User: The target is the single-stranded DNA-binding protein from Trichomonascaceae.

Target sequence: MLKTFARSFSSTSKRADLAKFTAIGRIGSDIEISTSKNNVQYVRYPLAVQTTKSETSWFNITVFDERAIDFMSQYLNRGSTVYVEADASMSNYTSTAGENRHSLQLVQSTISPIIYRNKREDVEGEANAEA

Starting binder: SRRRRIRRMERFIARMRRQFRREGGIPPAAIIAFQILYLAAAGERFTPPAKRLIRRLIRELRRRNTPASRELVRALRAVLRRQ

Here is the predicted structure of the unmutated complex.
């Protein structure tokens, strides 16, 4: 009896709260590596997710994982379609106008290219959009 | 046409969402699968990592083994065959 409870409570991360973001979308900018004030390299990129025929939602995704940064900077370009998993949290801050604001923070944990678009795709993608 | 294929897929996905809700909820694997099916209906060709993701989704849905899950697995398998 207690053994069953113990597995339910301690076998995995079941005790930790969880907030995950998952999406399939398009990378909306070139991949550029930035450096924080603490000398931490990161990538922040917009992910465009088409939610209706006429509406696109934009999410800012932050990447700290060095292997993911290396992969993305070498192989992924604007317009690439990717599957993304990210840890989600809300950041509270005061705007320059003095208003309290809440911002969705998304820290990438997984990325999988779905439709590969390289530099050729950026050119072809614009042409295909006319068709 | 492409537009007609997409509309048919949208109707299929809407029906599948209702069926999953009747089964107690839409599992995360099904939500991801719906987006994959939409891209396939639009005529997109998938990368090898995308095909691996699809196979993972199939495994997860098969473990659930409900009527909606089995139907969604058949749709995903059809996508893999056409790729």
């Amino acid at each position: 009896m207690l053994k069953t409870f113990a597995r339910s409570f301690s076998s995995t991360s079941k005790r930790a709260d969880l907030a995950k973001f998952t999406a399939i979308g398009r990378i909306g900018s070139d991949i550029e590596i930035s450096t924080s004030k603490n000398n931490v390299q990161y990538v922040r990129y917009p992910l465009a997710v088409q939610t209706t025929k006429s509406e696109t939602s934009w999410f800012n995704i932050t990447v700290f994982d060095e292997r993911a940064i290396d992969f993305m900077s070498q192989y992924l370009n604007r317009g690439s379609t990717v599957y993304v998993e990210a840890d989600a949290s809300m950041s509270n801050y005061t705007s320059t106008a003095g208003e309290n604001r809440h911002s969705l923070q998304l820290v990438q944990s997984t990325i999988s290219p779905i439709i590969y678009r390289n530099k050729r795709e950026d050119v072809e993608g614009e042409a295909n959009a006319e068709a | 046409s492409r537009r007609r294929r997409i509309r048919r897929m949208e109707r299929f996905i809407a029906r599948m969402r209702r069926q999953f809700r009747r089964e107690g909820g839409i599992p995360p694997a099904a939500i991801i699968a719906f987006q994959i099916l939409y891209l396939a209906a639009a005529g997109e060709r998938f990368t090898p990592p995308a095909k691996r993701l699809i196979r993972r989704l199939i495994r997860e849905l098969r473990r659930r083994n409900t009527p909606a899950s089995r139907e969604l697995v058949r749709a995903l398998r059809a996508v893999l065959r056409r790729q």

Expert: Every structure and binding outcome discussed here is computed, not measured.

User: What does E44->L do to the binder?

Expert: It is predicted to be harmful. Loop residue E44 rests against target I115, but with leucine there is no reliable docking arrangement. Leucine would ordinarily suit an isoleucine neighbor, so that contact does not explain the loss. The starting design remains the current lead.

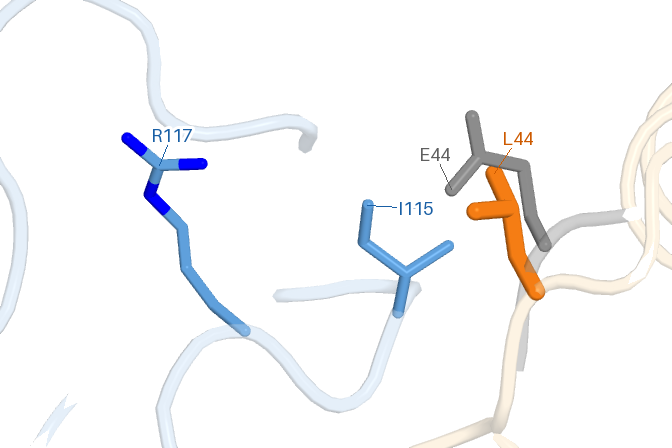
E44->L near target I115 and R117, with the old side chain gray, the new one orange and target residues blue. In every panel, a dashed line is a polar contact in that particular model; only those that persist from model to model count as bonds in the text.

User: What about A42->Q?

Expert: The calculation favors it, and this variant becomes the current lead. Neither side chain at this helix 2 position keeps contact with the target. Binder T47 gains packing against target P113, so the benefit may be indirect.

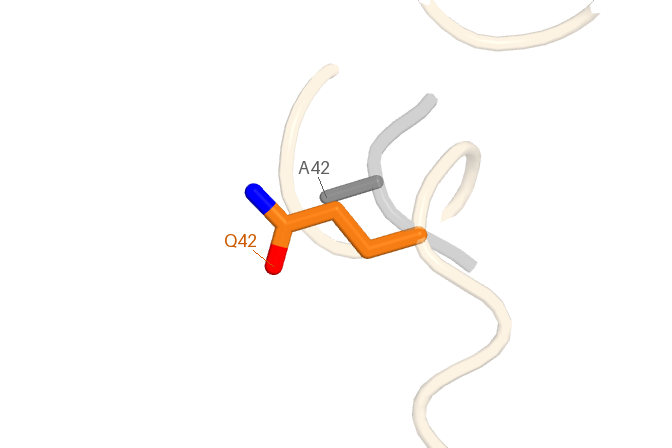
A42->Q, with no target residue close enough to draw.

User: And E44->Y?

Expert: It is predicted to be harmless, without displacing the current lead. Tyrosine keeps the contact with target I115 but gives up the salt bridge E44 makes to target R117 in this lead. Binder R45 gains packing and a backbone hydrogen bond with target Y116, while binder T47 stops packing on target P113. These changes may cancel.

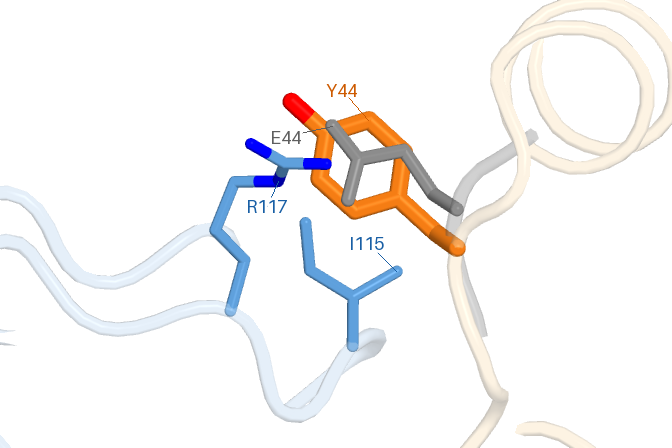
E44->Y beside target I115 and R117.

User: How does R56->E fare?

Expert: The calculation is indifferent, so it is not kept. In helix 3, R56 hydrogen-bonds to target Y83 and forms a salt bridge with target E85. Glutamate loses both and only grazes target M1 and L2, suggesting those polar links are dispensable here.

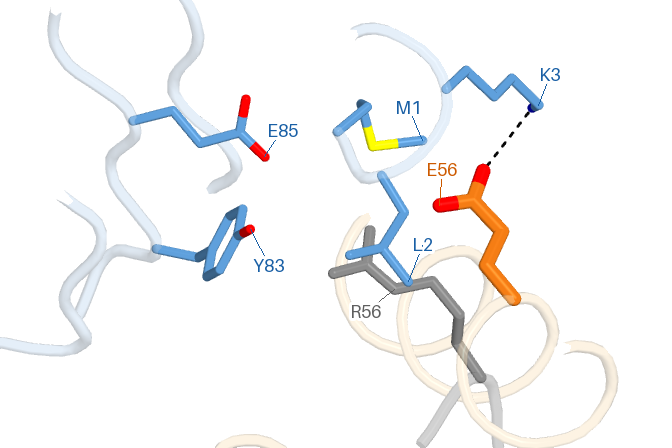
R56->E with target M1, L2, K3, Y83 and E85.

User: What happens with L53->F?

Expert: Predicted binding is about the same, and leucine stays. The larger ring on helix 3 keeps the contact with target Y83 and reaches target I114, as binder I36 now does too. However, binder T47 stops packing on I114 and binder R56 loses its polar links, perhaps offsetting the gain.

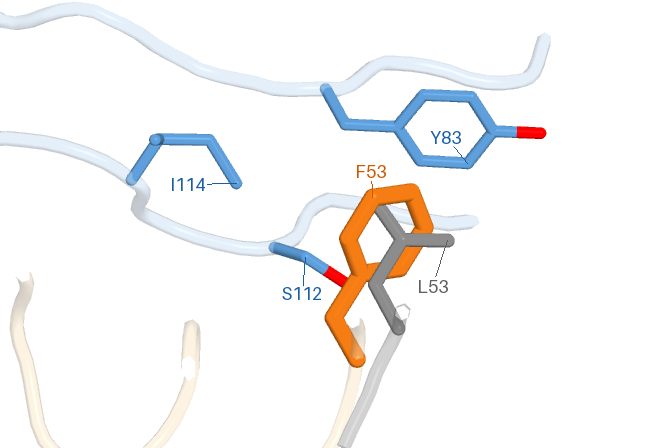
L53->F among target Y83, S112 and I114.

User: And T47->I?

Expert: This is strongly disfavored by the calculation and is dropped. Loop residue T47 packs against target P113, I114 and Y116, pairs its backbone with that of I114, and hydrogen-bonds to the backbone of P113. Isoleucine is similarly branched but lacks the hydroxyl, which may be why no dependable pose emerges.

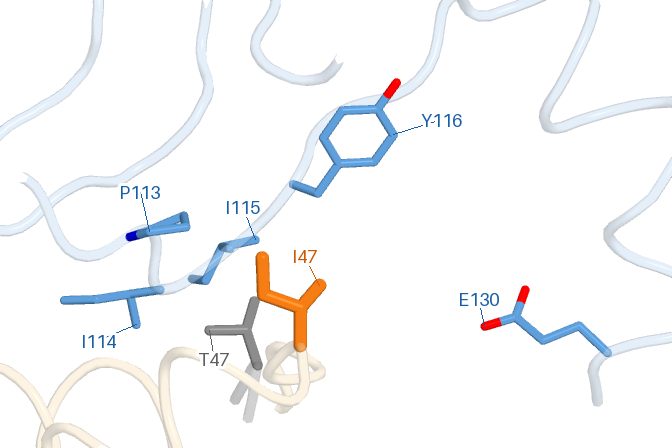
T47->I near target P113, I114, I115, Y116 and E130.

User: What about F46->K/R56->K?

Expert: The pair is predicted to be very harmful, so the current lead stands. Loop residue F46 packs on target I114, and R56 engages target Y83 and E85, but the variant has no credible placement. Since position 56 tolerates glutamate, a charge replacing the hydrophobic F46 is the likelier cause, though neither replacement is tested alone.

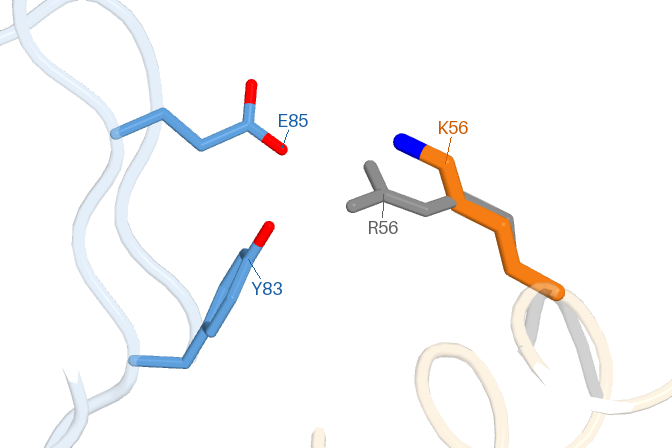
R56->K near target Y83 and E85, with the variant laid onto the earlier design's pose.

User: How does I36->Y/T47->E do?

Expert: The calculation strongly disfavors it, and neither replacement is kept. I36 in helix 2 packs on target I24, and T47 lies along target P113 to Y116; the variant finds no convincing pose. Tyrosine may crowd I24, or glutamate may sit poorly beside backbone carbonyls and hydrophobic side chains, but their effects cannot be separated.

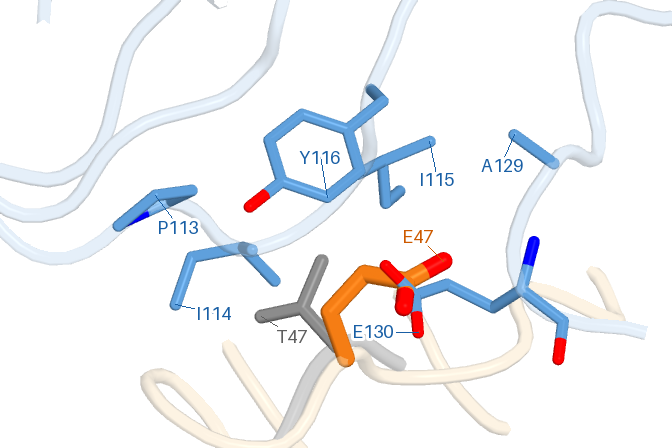
T47->E near target P113 to Y116, A129 and E130, with the variant laid onto the earlier design's pose.

User: And I32->F/A50->G?

Expert: This variant is strongly favored and becomes the current lead. In helix 2, I32 touches only target Y83, whereas phenylalanine also spreads over the strand residues T22, A23 and I24. In helix 3, glycine trades alanine's packing on target I114 for a backbone hydrogen bond with target P113. Binder Q35 also gains a hydrogen bond to the target I24 backbone. Broader coverage and closer approach could both help, so neither replacement gets sole credit.

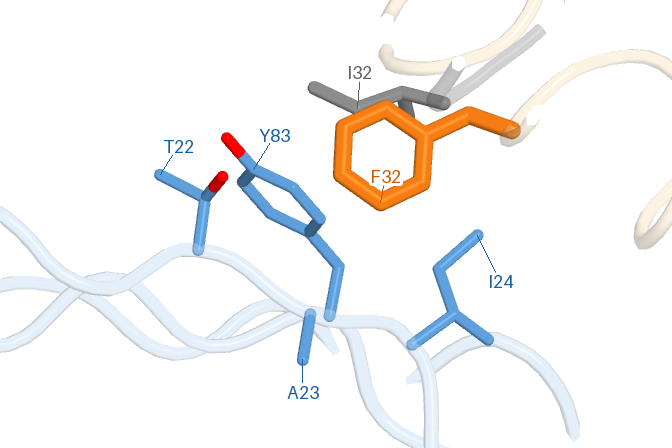
I32->F against target T22, A23, I24 and Y83.

User: What does F32->H/T47->I do?

Expert: It is predicted to be harmful and is set aside. Histidine keeps the ring's contacts and adds a hydrogen bond to target T22. Isoleucine retains the backbone pairing with target I114 but loses the hydrogen bond to target P113, and binder E44 loses its salt bridge. The missing hydroxyl fits the earlier T47->I result, although the more polar ring may also cost something.

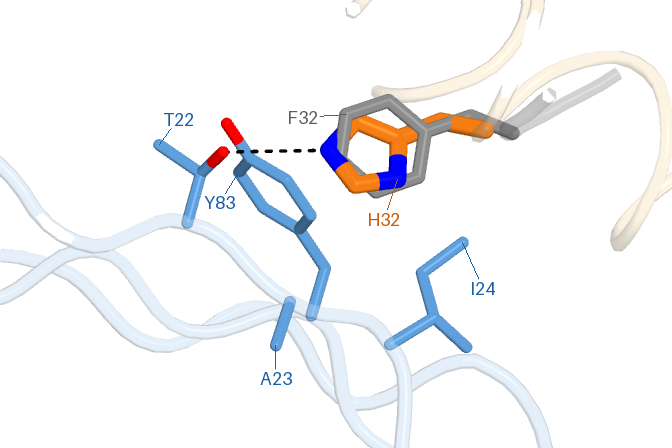
F32->H against target T22, A23, I24 and Y83.

User: What about E44->Y on this lead?

Expert: Here it is predicted to be helpful, making this the current lead. Tyrosine again keeps target I115 and gives up the salt bridge to target R117, but now the pose shifts. Binder R45 and T47 gain hydrogen bonds to the backbone of target Y116 and I114 respectively, and binder L53 reaches target I24. Binder F46 and P49 lose their packing on target I114 and P113. The same replacement is neutral earlier, so its value seems to depend on the surrounding interface.

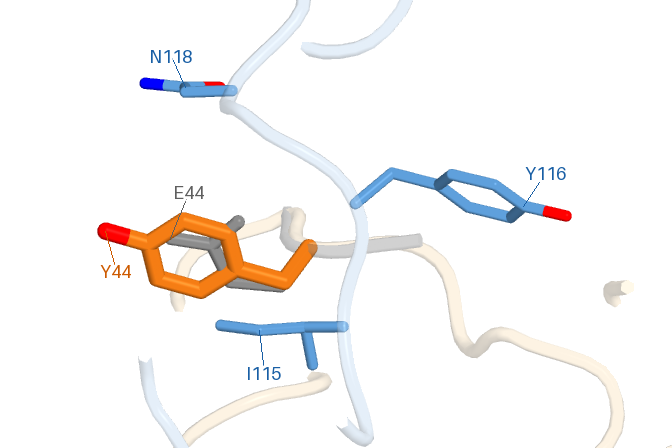
E44->Y near target I115, Y116 and N118, with the old binder laid onto the new pose.

User: And S1->I?

Expert: The calculation sees little difference, so serine stays. At the binder's tip, S1 only brushes target A131, and isoleucine finds no lasting partner.

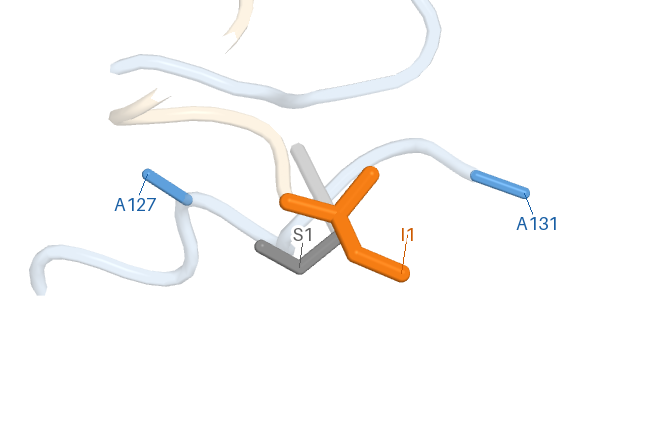
S1->I near target A127 and A131.

User: How does L53->E/R56->K fare?

Expert: It is predicted to be highly harmful and is not carried forward. L53 packs on target I24 and Y83, while glutamate keeps only Y83. Lysine loses arginine's contacts with target Y83 and E85, and binder F32 also parts from Y83. A charge on this hydrophobic patch is a plausible cause, though lysine may contribute.

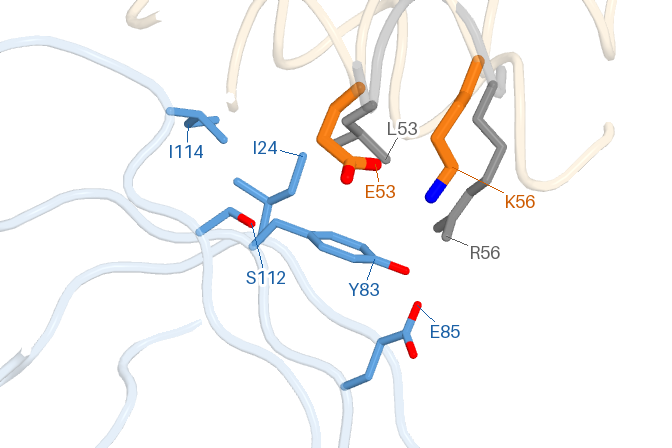
L53->E/R56->K near target I24, Y83, E85, S112 and I114.

User: What about F32->W?

Expert: The calculation strongly disfavors it, so phenylalanine stays. Tryptophan keeps target I24 and Y83 but loses T22 and A23. Binder Q35 comes away from I24 and binder R56 stops packing on Y83, although binder P49 gains target S112. The larger ring probably fits too poorly to let its neighbors settle.

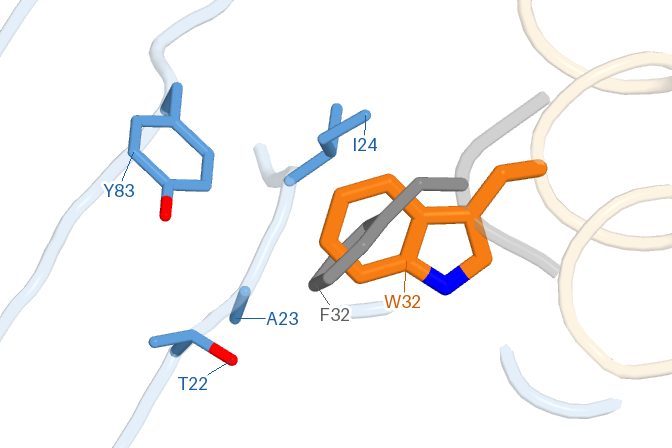
F32->W against target T22, A23, I24 and Y83.

User: And F32->W/L53->I?

Expert: This too is predicted to be very harmful, leaving the current lead in place. Tryptophan loses target A23, and isoleucine keeps target Y83 but loses I24. Binder Q35 loses its hydrogen bond and binder R56 its salt bridge. Tryptophan alone is enough for a large loss, so isoleucine's effect is unclear.

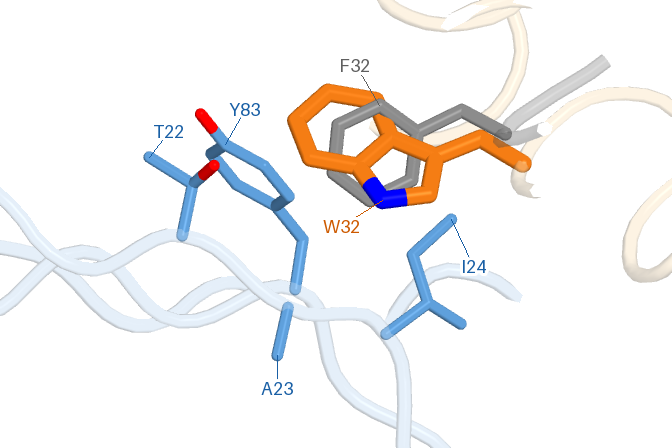
F32->W in the paired variant, beside target T22, A23, I24 and Y83.

User: What does R45->M do?

Expert: It is predicted to be harmless but no improvement, so it is not kept. Methionine preserves this loop position's backbone hydrogen bond with target Y116 and adds packing on target R120. A bond made through the backbone plausibly explains the tolerance.

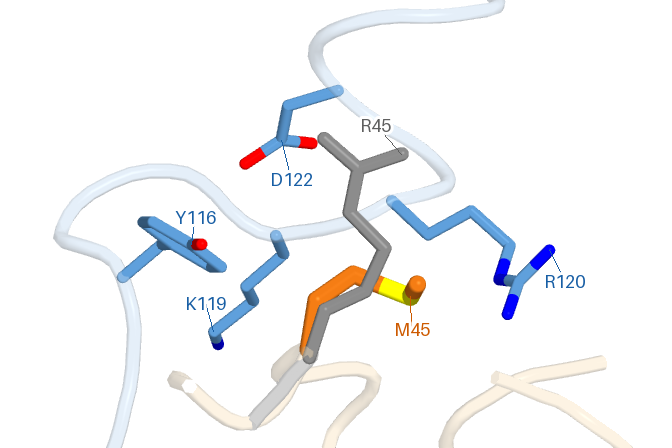
R45->M near target Y116, K119, R120 and D122.

User: Which design is best overall?

Expert: The one carrying I32->F/A42->Q/E44->Y/A50->G, which the calculation favors by a large margin over the start, with a confidently predicted interface.

Its sequence: SRRRRIRRMERFIARMRRQFRREGGIPPAAIFAFQILYLAAQGYRFTPPGKRLIRRLIRELRRRNTPASRELVRALRAVLRRQ

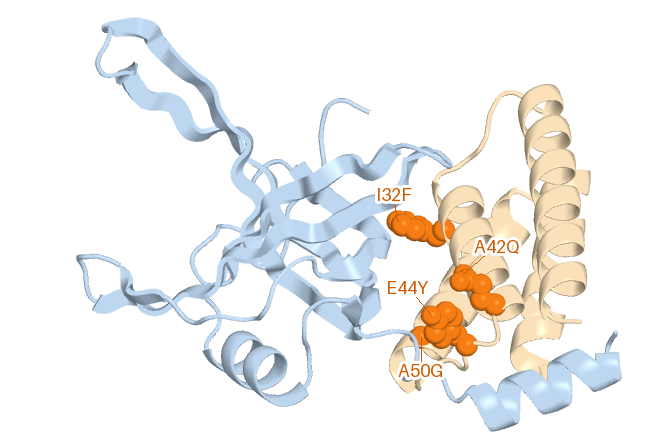
The final complex, with the target pale blue, the binder pale orange and side chains that differ from the start as orange spheres.

User: What does this target want from a binder?

Expert: The predictions favor hydrophobic cover for the target's strand surface at T22, A23, I24 and Y83. Binder F32 supplies a ring of suitable size, supported by I36 and by leucine, or possibly phenylalanine, at 53. Binder Q35 adds a hydrogen bond to the I24 backbone.

They also favor a binder loop running along target P113 to Y116. T47 offers both packing and a hydroxyl, position 45 offers its backbone, and binder L39, Y44 and F46 cover target I115. Binder G50 arrives together with F32, and Q42 seems to help indirectly. Binder R56 pairs with target E85, but that salt bridge appears dispensable in an earlier lead.

The predictions argue against tryptophan at binder position 32, leucine at 44 and losing threonine at 47. Charges at 46 or 53 also look best avoided, though that evidence comes only from paired replacements.